Mutating a nanobody against bacterial archease

The target is bacterial archease, or possibly one domain of it, and the binder is a single-domain antibody, or nanobody.

Target sequence: MKKYEIFDHTADMGVRVFGRTVEEVFVNAAYALFDQWTDLRKVRKQISQEISIRGSDREDLLIRWLGELLFLGESRGFLFKEFTIRRLDSTSLRAIARGEIFDPSRHSFKTEIKAVTYHQVEVKEVDGKWEGRVIFDI

Starting nanobody: QVQLVESGGGLVQAGGSLRLSCVVSGSISGIYLIGWYRQAPGKQRELVAAIFPDDTTNYVDSVKGRFTISKDNAKKTVYLQMNSLKPEDTADYFCNLMLLRSGNEQVWGQGTQVTVSS

Co-folded model of the target and the binder:
Amino acid sequence: MKKYEIFDHTADMGVRVFGRTVEEVFVNAAYALFDQWTDLRKVRKQISQEISIRGSDREDLLIRWLGELLFLGESRGFLFKEFTIRRLDSTSLRAIARGEIFDPSRHSFKTEIKAVTYHQVEVKEVDGKWEGRVIFDI
Amino acid sequence: QVQLVESGGGLVQAGGSLRLSCVVSGSISGIYLIGWYRQAPGKQRELVAAIFPDDTTNYVDSVKGRFTISKDNAKKTVYLQMNSLKPEDTADYFCNLMLLRSGNEQVWGQGTQVTVSS
């Protein structure tokens, strides 16, 4: 099963995310974010970052999850490639993100993501599997 | 122009300690990260520890609990305290400053050699 796909949304980037569980949608959404940003084949797993997020519902939680990851990327230079969900319920998330600090001699940026937006965000069950939708501002 | 000068390397017995210093000169505009990297002969340079503008720190797993990164803003100096040193810590150690959000700009020091004998 593919993790995500891109769709056109005016001047922004739409991402549809697939998973067998809601946890897998959150993991694959995070993967999609960094897969747009850099070549993940060149990212090593040398550091781990614990992340704890609260939100009002699953859609809010997804946006806050991706927003925190984007913030860590921009403010701390983290490039994450692997994500483990420790706990996920309708209003909270605890996770580990693994990757490394950006190194200009080994990494290059592909597409800049300016923000993760609430526009048209959705997390739903479809035919016994899960799908997510998020719009990135580019 | 920003310059970084490392000092404090040397020869030490396994189990010993060293403190590396990185003095930063010049003016820096923007948000930046300072880190210590090391390179053993024939190996790729790797991160050891980093300190962020808000004083949070990160370490690679192999040095957690043994190494401590810190800074003294008044002296424009970043330190790496290395305790419980092992022969596998032998490397050239480099201070690095990376401007965040600009993406590609970084400055390297010339390095200081650390040799840990068994």

Residues are numbered sequentially along each chain, not by an antibody scheme. The site includes the target's helical Glu74, Ser75 and Arg76, the strand residues Gln46 and Phe78, and a loop carrying Ile101, Phe102 and Pro104. The starting nanobody meets it with all three binding loops (CDR1, CDR2 and CDR3) and part of its framework.

All structures and binding changes here are computed, and none is confirmed by measurement. Each candidate is made from, and compared with, the best design so far, called the working design. Mutations always refer to the nanobody.

1. Ile34 to Leu, in CDR1, leaves computed binding about the same. Neither side chain keeps up a contact with the target, so this exchange of similar hydrophobic residues has little to act on. Ile34 stays.

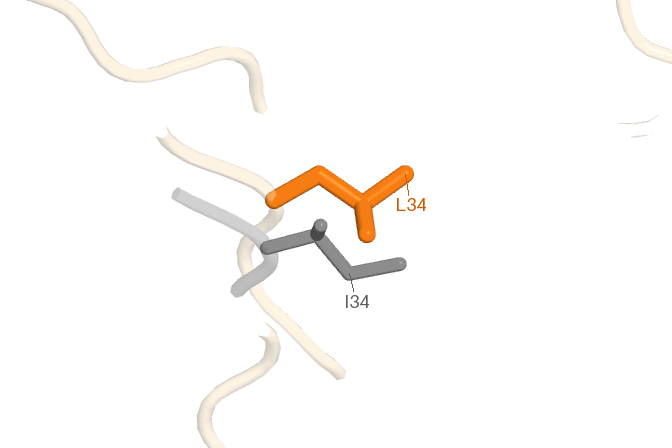
Ile34 to Leu, with no target residue near enough to draw; in all close-ups the old side chain is gray, the new one orange and any target residues blue. Only one of the repeated predictions is pictured each time, with dashes for its possible hydrogen bonds; some don't hold up in repeat predictions, and the text doesn't count them.

2. Phe52 to Ile, in CDR2, underperforms in silico. The phenylalanine lies against target Arg76 and Phe78, whereas the isoleucine candidate cannot be placed on the target with confidence. A flat ring can stack against an arginine or another ring, which a branched aliphatic chain probably cannot imitate. Phe52 stays.

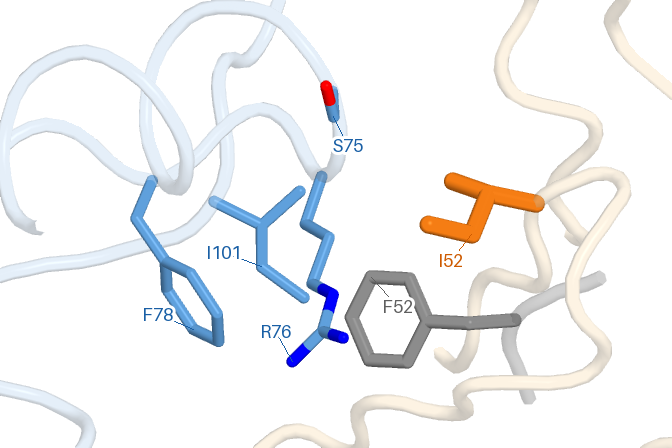
Phe52 to Ile, with target Ser75, Arg76, Phe78 and Ile101.

3. With Leu100 to His, in CDR3, predicted affinity is higher. The leucine rests against target Ser75 and Arg76, yet the histidine makes no lasting contact. Instead, nanobody Tyr32 now meets target Ser75 and hydrogen-bonds to the backbone of Glu74 and Gly77, while nanobody Met98 leaves target Phe102. The benefit seems indirect, perhaps because losing the leucine lets CDR1 settle against the helix. This becomes the working design.

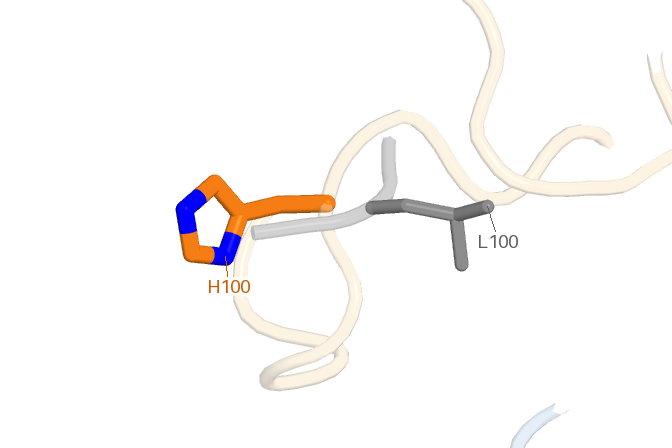
Leu100 to His, with the old binder laid onto the new pose and no target residue near enough to draw.

4. Arg101 to Ser, in CDR3, sends computed binding sharply down. The arginine lies along target Glu74, and without it no reliable pose emerges. Serine has neither the reach nor the positive charge that plausibly suits this acidic neighbor. Arg101 stays.

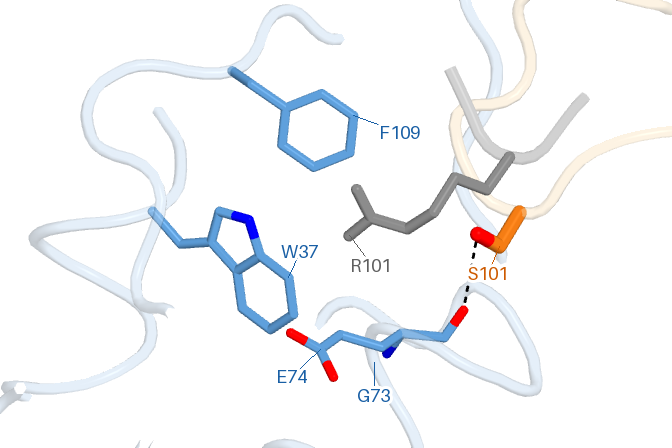
Arg101 to Ser, with target Trp37, Gly73, Glu74 and Phe109.

5. Asn58 to Ala, in CDR2, outperforms the working design by a wide margin in silico. The asparagine hydrogen-bonds to target Gln49 and touches Phe78; alanine keeps only the Phe78 contact. The contacts alone do not explain such a gain, though a small nonpolar group may fit beside the ring more easily than an amide that must shed water. Ala58 is carried forward.

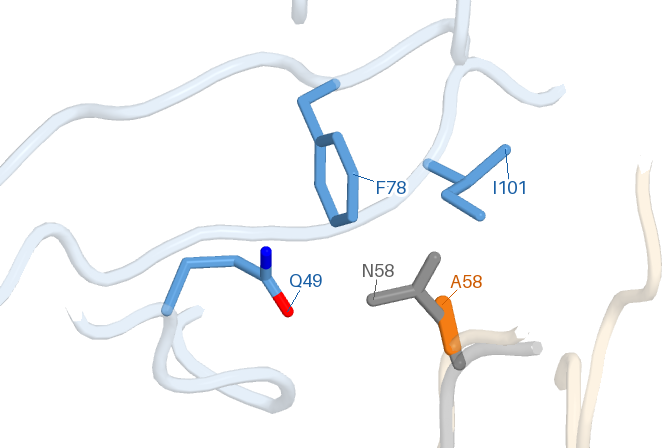
Asn58 to Ala, with target Gln49, Phe78 and Ile101.

6. Phe52 to Glu with Ala58 to Met, both in CDR2, is computed to be strongly unfavorable. The old residues contact target Arg76 and Phe78, respectively, and the new pair yields no trustworthy pose. Glutamate might seem a natural partner for arginine, but it removes the ring, and methionine may crowd Phe78. Their effects cannot be separated, and both are dropped.

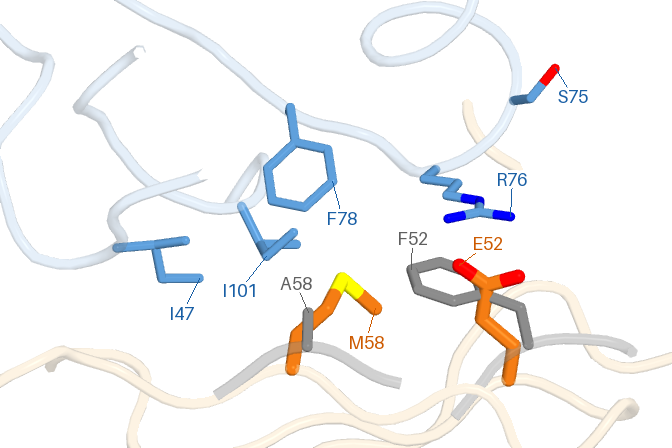
Phe52 to Glu and Ala58 to Met, with target Ile47, Ser75, Arg76, Phe78 and Ile101.

7. For Phe52 to Tyr with Tyr59 to Ala, both in CDR2, computed binding goes up. Tyr52 preserves the ring contact with target Arg76 and adds a hydrogen bond to its backbone, although nanobody Thr56 loses a hydrogen bond to that arginine. Position 59 only grazes target Ile47, before and after. The new hydroxyl is a plausible cause, but this candidate alone cannot establish that. Both mutations enter the working design.

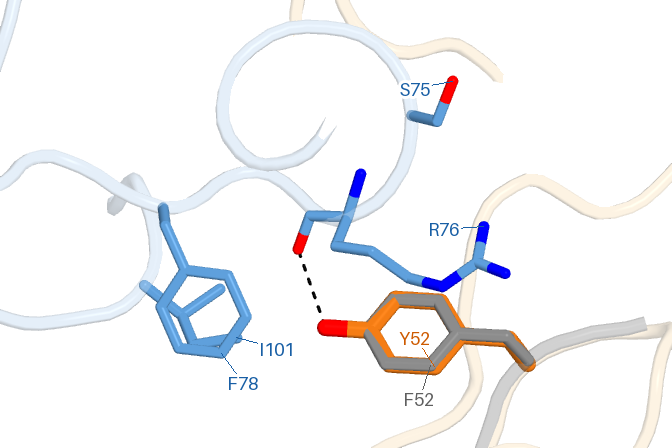
Phe52 to Tyr, with target Ser75, Arg76, Phe78 and Ile101.

8. Gly103 to Lys with Gln106 to Gly, both in CDR3, makes little difference to predicted affinity. The glycine skims target Phe102 and Pro104, the lysine skims only Pro104, and removing the glutamine costs a firmer Pro104 contact. Meanwhile, nanobody Arg101 and Ser102 reach target Phe109, and Tyr32 reaches target Arg76. These gains may offset the loss. Neither mutation is kept.

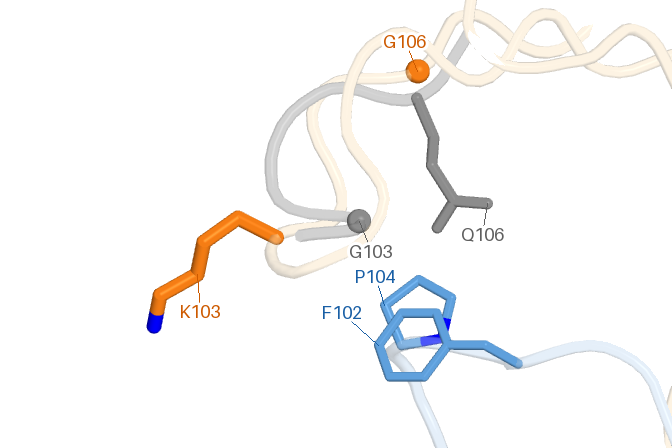
Gly103 to Lys and Gln106 to Gly, with target Phe102 and Pro104.

9. Asp54 to Gly in CDR2, with Gly103 to Trp in CDR3, underperforms badly in silico. Asp54 forms a salt bridge with target Arg76, and Gly103 lightly brushes target Phe102 and Pro104; once both change, the pose is uncertain. Losing the charge pair is a likely cause, but the bulky tryptophan could also interfere. Both are discarded.

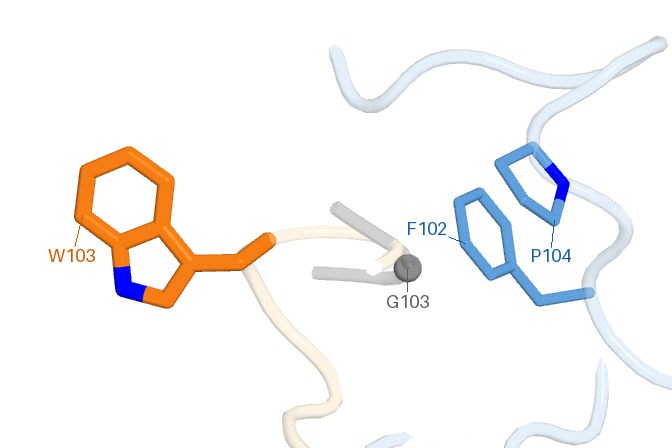
Gly103 to Trp, with the variant laid onto the earlier design's pose beside target Phe102 and Pro104.

10. Ile31 to Val, in CDR1, is computed to be roughly neutral. Neither residue holds a contact with the target. Elsewhere, nanobody Met98 regains target Phe102 and Arg101 hydrogen-bonds to the backbone of target Glu74, so extra contacts in a model need not raise predicted affinity. Ile31 stays.

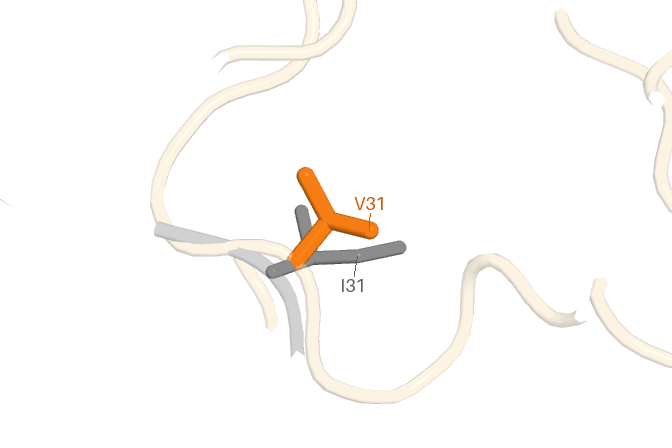
Ile31 to Val, with no target residue near enough to draw.

11. Predicted affinity is lower with Leu99 to Asp, in CDR3. Neither residue engages the target directly, but nanobody Tyr32 loses its hydrogen bond to the backbone of target Glu74 and its close fit against Glu74 and Ser75. The leucine may support the loops from behind, a job poorly suited to a small, charged side chain. Leu99 stays.

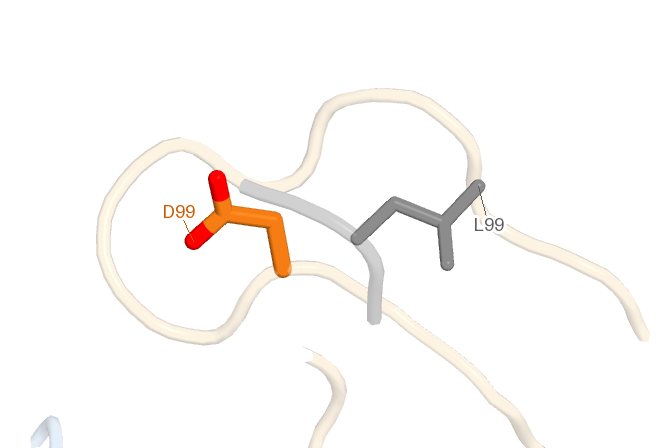
Leu99 to Asp, with no target residue near enough to draw.

12. Gly103 to Tyr, in CDR3, performs on a par with the working design in silico. The glycine's faint contacts with target Phe102 and Pro104 disappear, while nanobody Met98, Arg101 and Asn104 pick up target Phe102, Phe109 and Pro104, respectively. Tolerance of a ring here points toward the loss of Asp54 as the problem in candidate 9, though tryptophan is larger still. Gly103 stays.

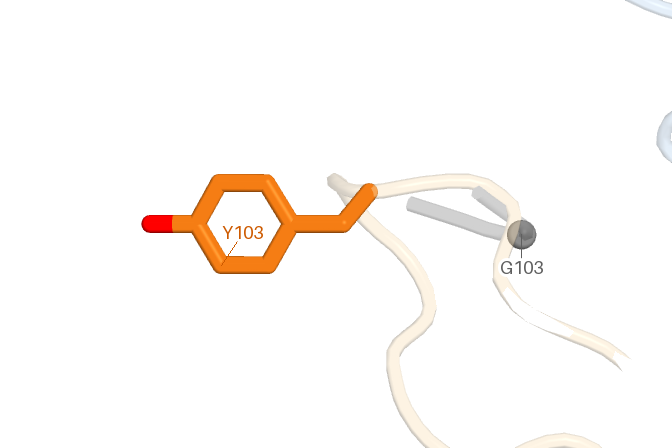
Gly103 to Tyr, with the old binder laid onto the new pose and no target residue near enough to draw.

13. Thr56 to Asp, in CDR2, leaves predicted affinity essentially unchanged. The threonine only just reaches target Arg76, whereas the aspartate sits against it and forms a salt bridge. Since nanobody Asp54 already pairs with that arginine, a second acid may gain too little to repay its loss of surrounding water. Thr56 stays.

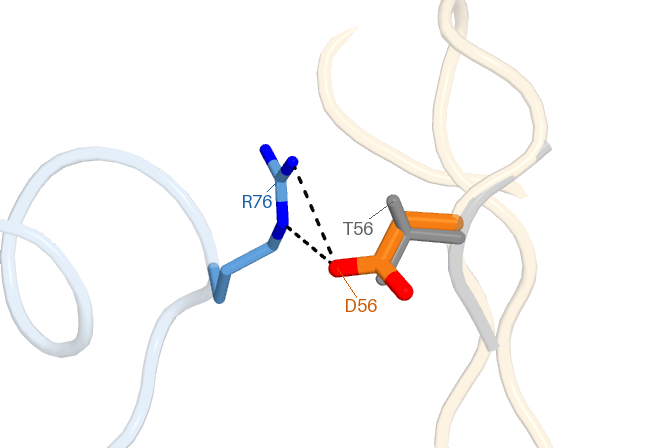
Thr56 to Asp, with target Arg76.

14. With Tyr52 to Glu in CDR2 and Arg101 to Ile in CDR3, computed binding goes far down. Tyr52 provides a ring contact and a backbone hydrogen bond at target Arg76, and Arg101 by now forms a salt bridge with target Glu112. Without them, no dependable pose is found. The result agrees with candidates 2 and 4 but cannot be assigned to either mutation, and neither is kept.

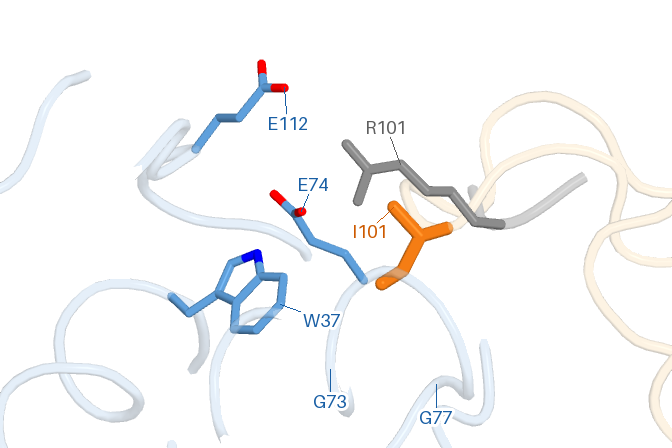
Arg101 to Ile, with target Trp37, Gly73, Glu74, Gly77 and Glu112.

15. Ala59 to Tyr, in CDR2, has no clear effect on computed binding. Either side chain makes only glancing contact with target Ile47. Because this reverses one half of candidate 7, it indicates that Tyr52 accounts for that predicted gain. Ala59 stays.

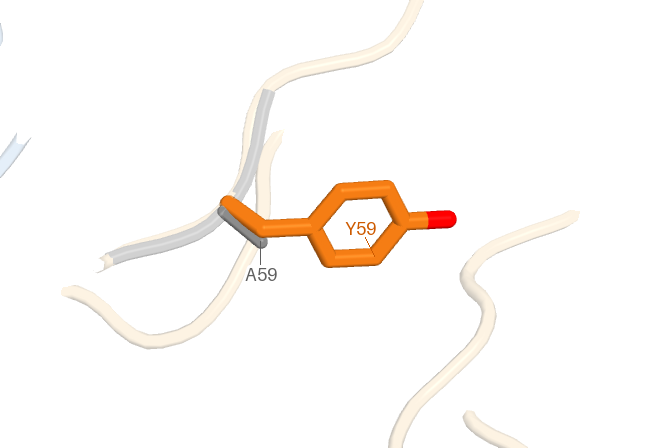
Ala59 to Tyr, with no target residue near enough to draw.

16. Tyr32 to Lys, in CDR1, is computed to be unfavorable. The tyrosine lies across target Glu74, Ser75 and Gly77 and hydrogen-bonds to the backbone of Glu74 and Gly77. Lysine keeps just the Glu74 hydrogen bond and the Ser75 contact, and a new contact between nanobody Asn104 and target Phe102 does not compensate. A flexible chain probably covers this end of the helix less well than a ring. Tyr32 stays.

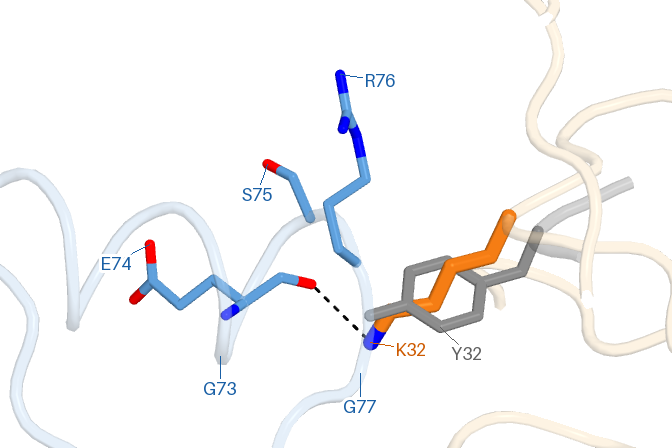
Tyr32 to Lys, with target Gly73, Glu74, Ser75, Arg76 and Gly77.

The best design overall is candidate 7, which carries Phe52 to Tyr, Asn58 to Ala, Tyr59 to Ala and Leu100 to His. Its predicted affinity is far higher than that of the starting nanobody, and its interface is modelled with confidence.

Final nanobody: QVQLVESGGGLVQAGGSLRLSCVVSGSISGIYLIGWYRQAPGKQRELVAAIYPDDTTAAVDSVKGRFTISKDNAKKTVYLQMNSLKPEDTADYFCNLMLHRSGNEQVWGQGTQVTVSS

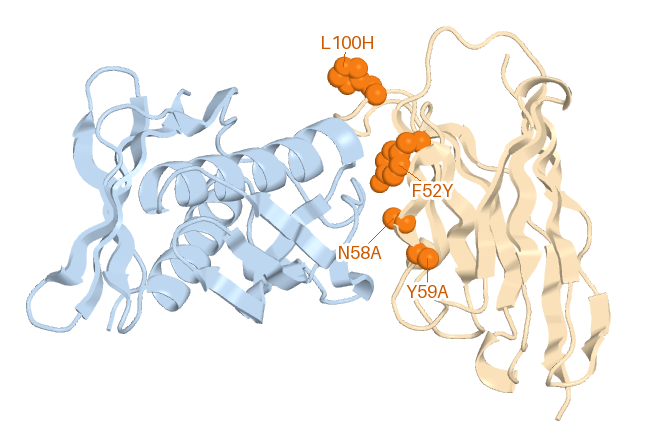
The whole final complex, with the target pale blue, the binder pale orange and the side chains that differ from the start as orange spheres.

The predictions favor a binder that grips the target from Glu74 to Gly77. That means tyrosines at nanobody positions 32 and 52, each supplying a ring and hydrogen bonding to the target backbone, and probably an acid at 54 for target Arg76. They also favor a long, positive arginine at 101 near target Glu74 and Glu112, a small alanine at 58, histidine over leucine at 100, and a hydrophobic leucine at 99.

The framework adds modelled contacts that no candidate tests: Gln44 with target Arg44, Leu47 with target Ile101, and Val60, Asp61 and Lys64 along the target strand from Gln46 to Ser48. Nanobody positions 31, 34, 56, 59 and 103 tolerate at least some substitution, without predicted benefit. The predictions argue against removing the ring at 32 or 52, shortening Arg101, or putting an acid at 99.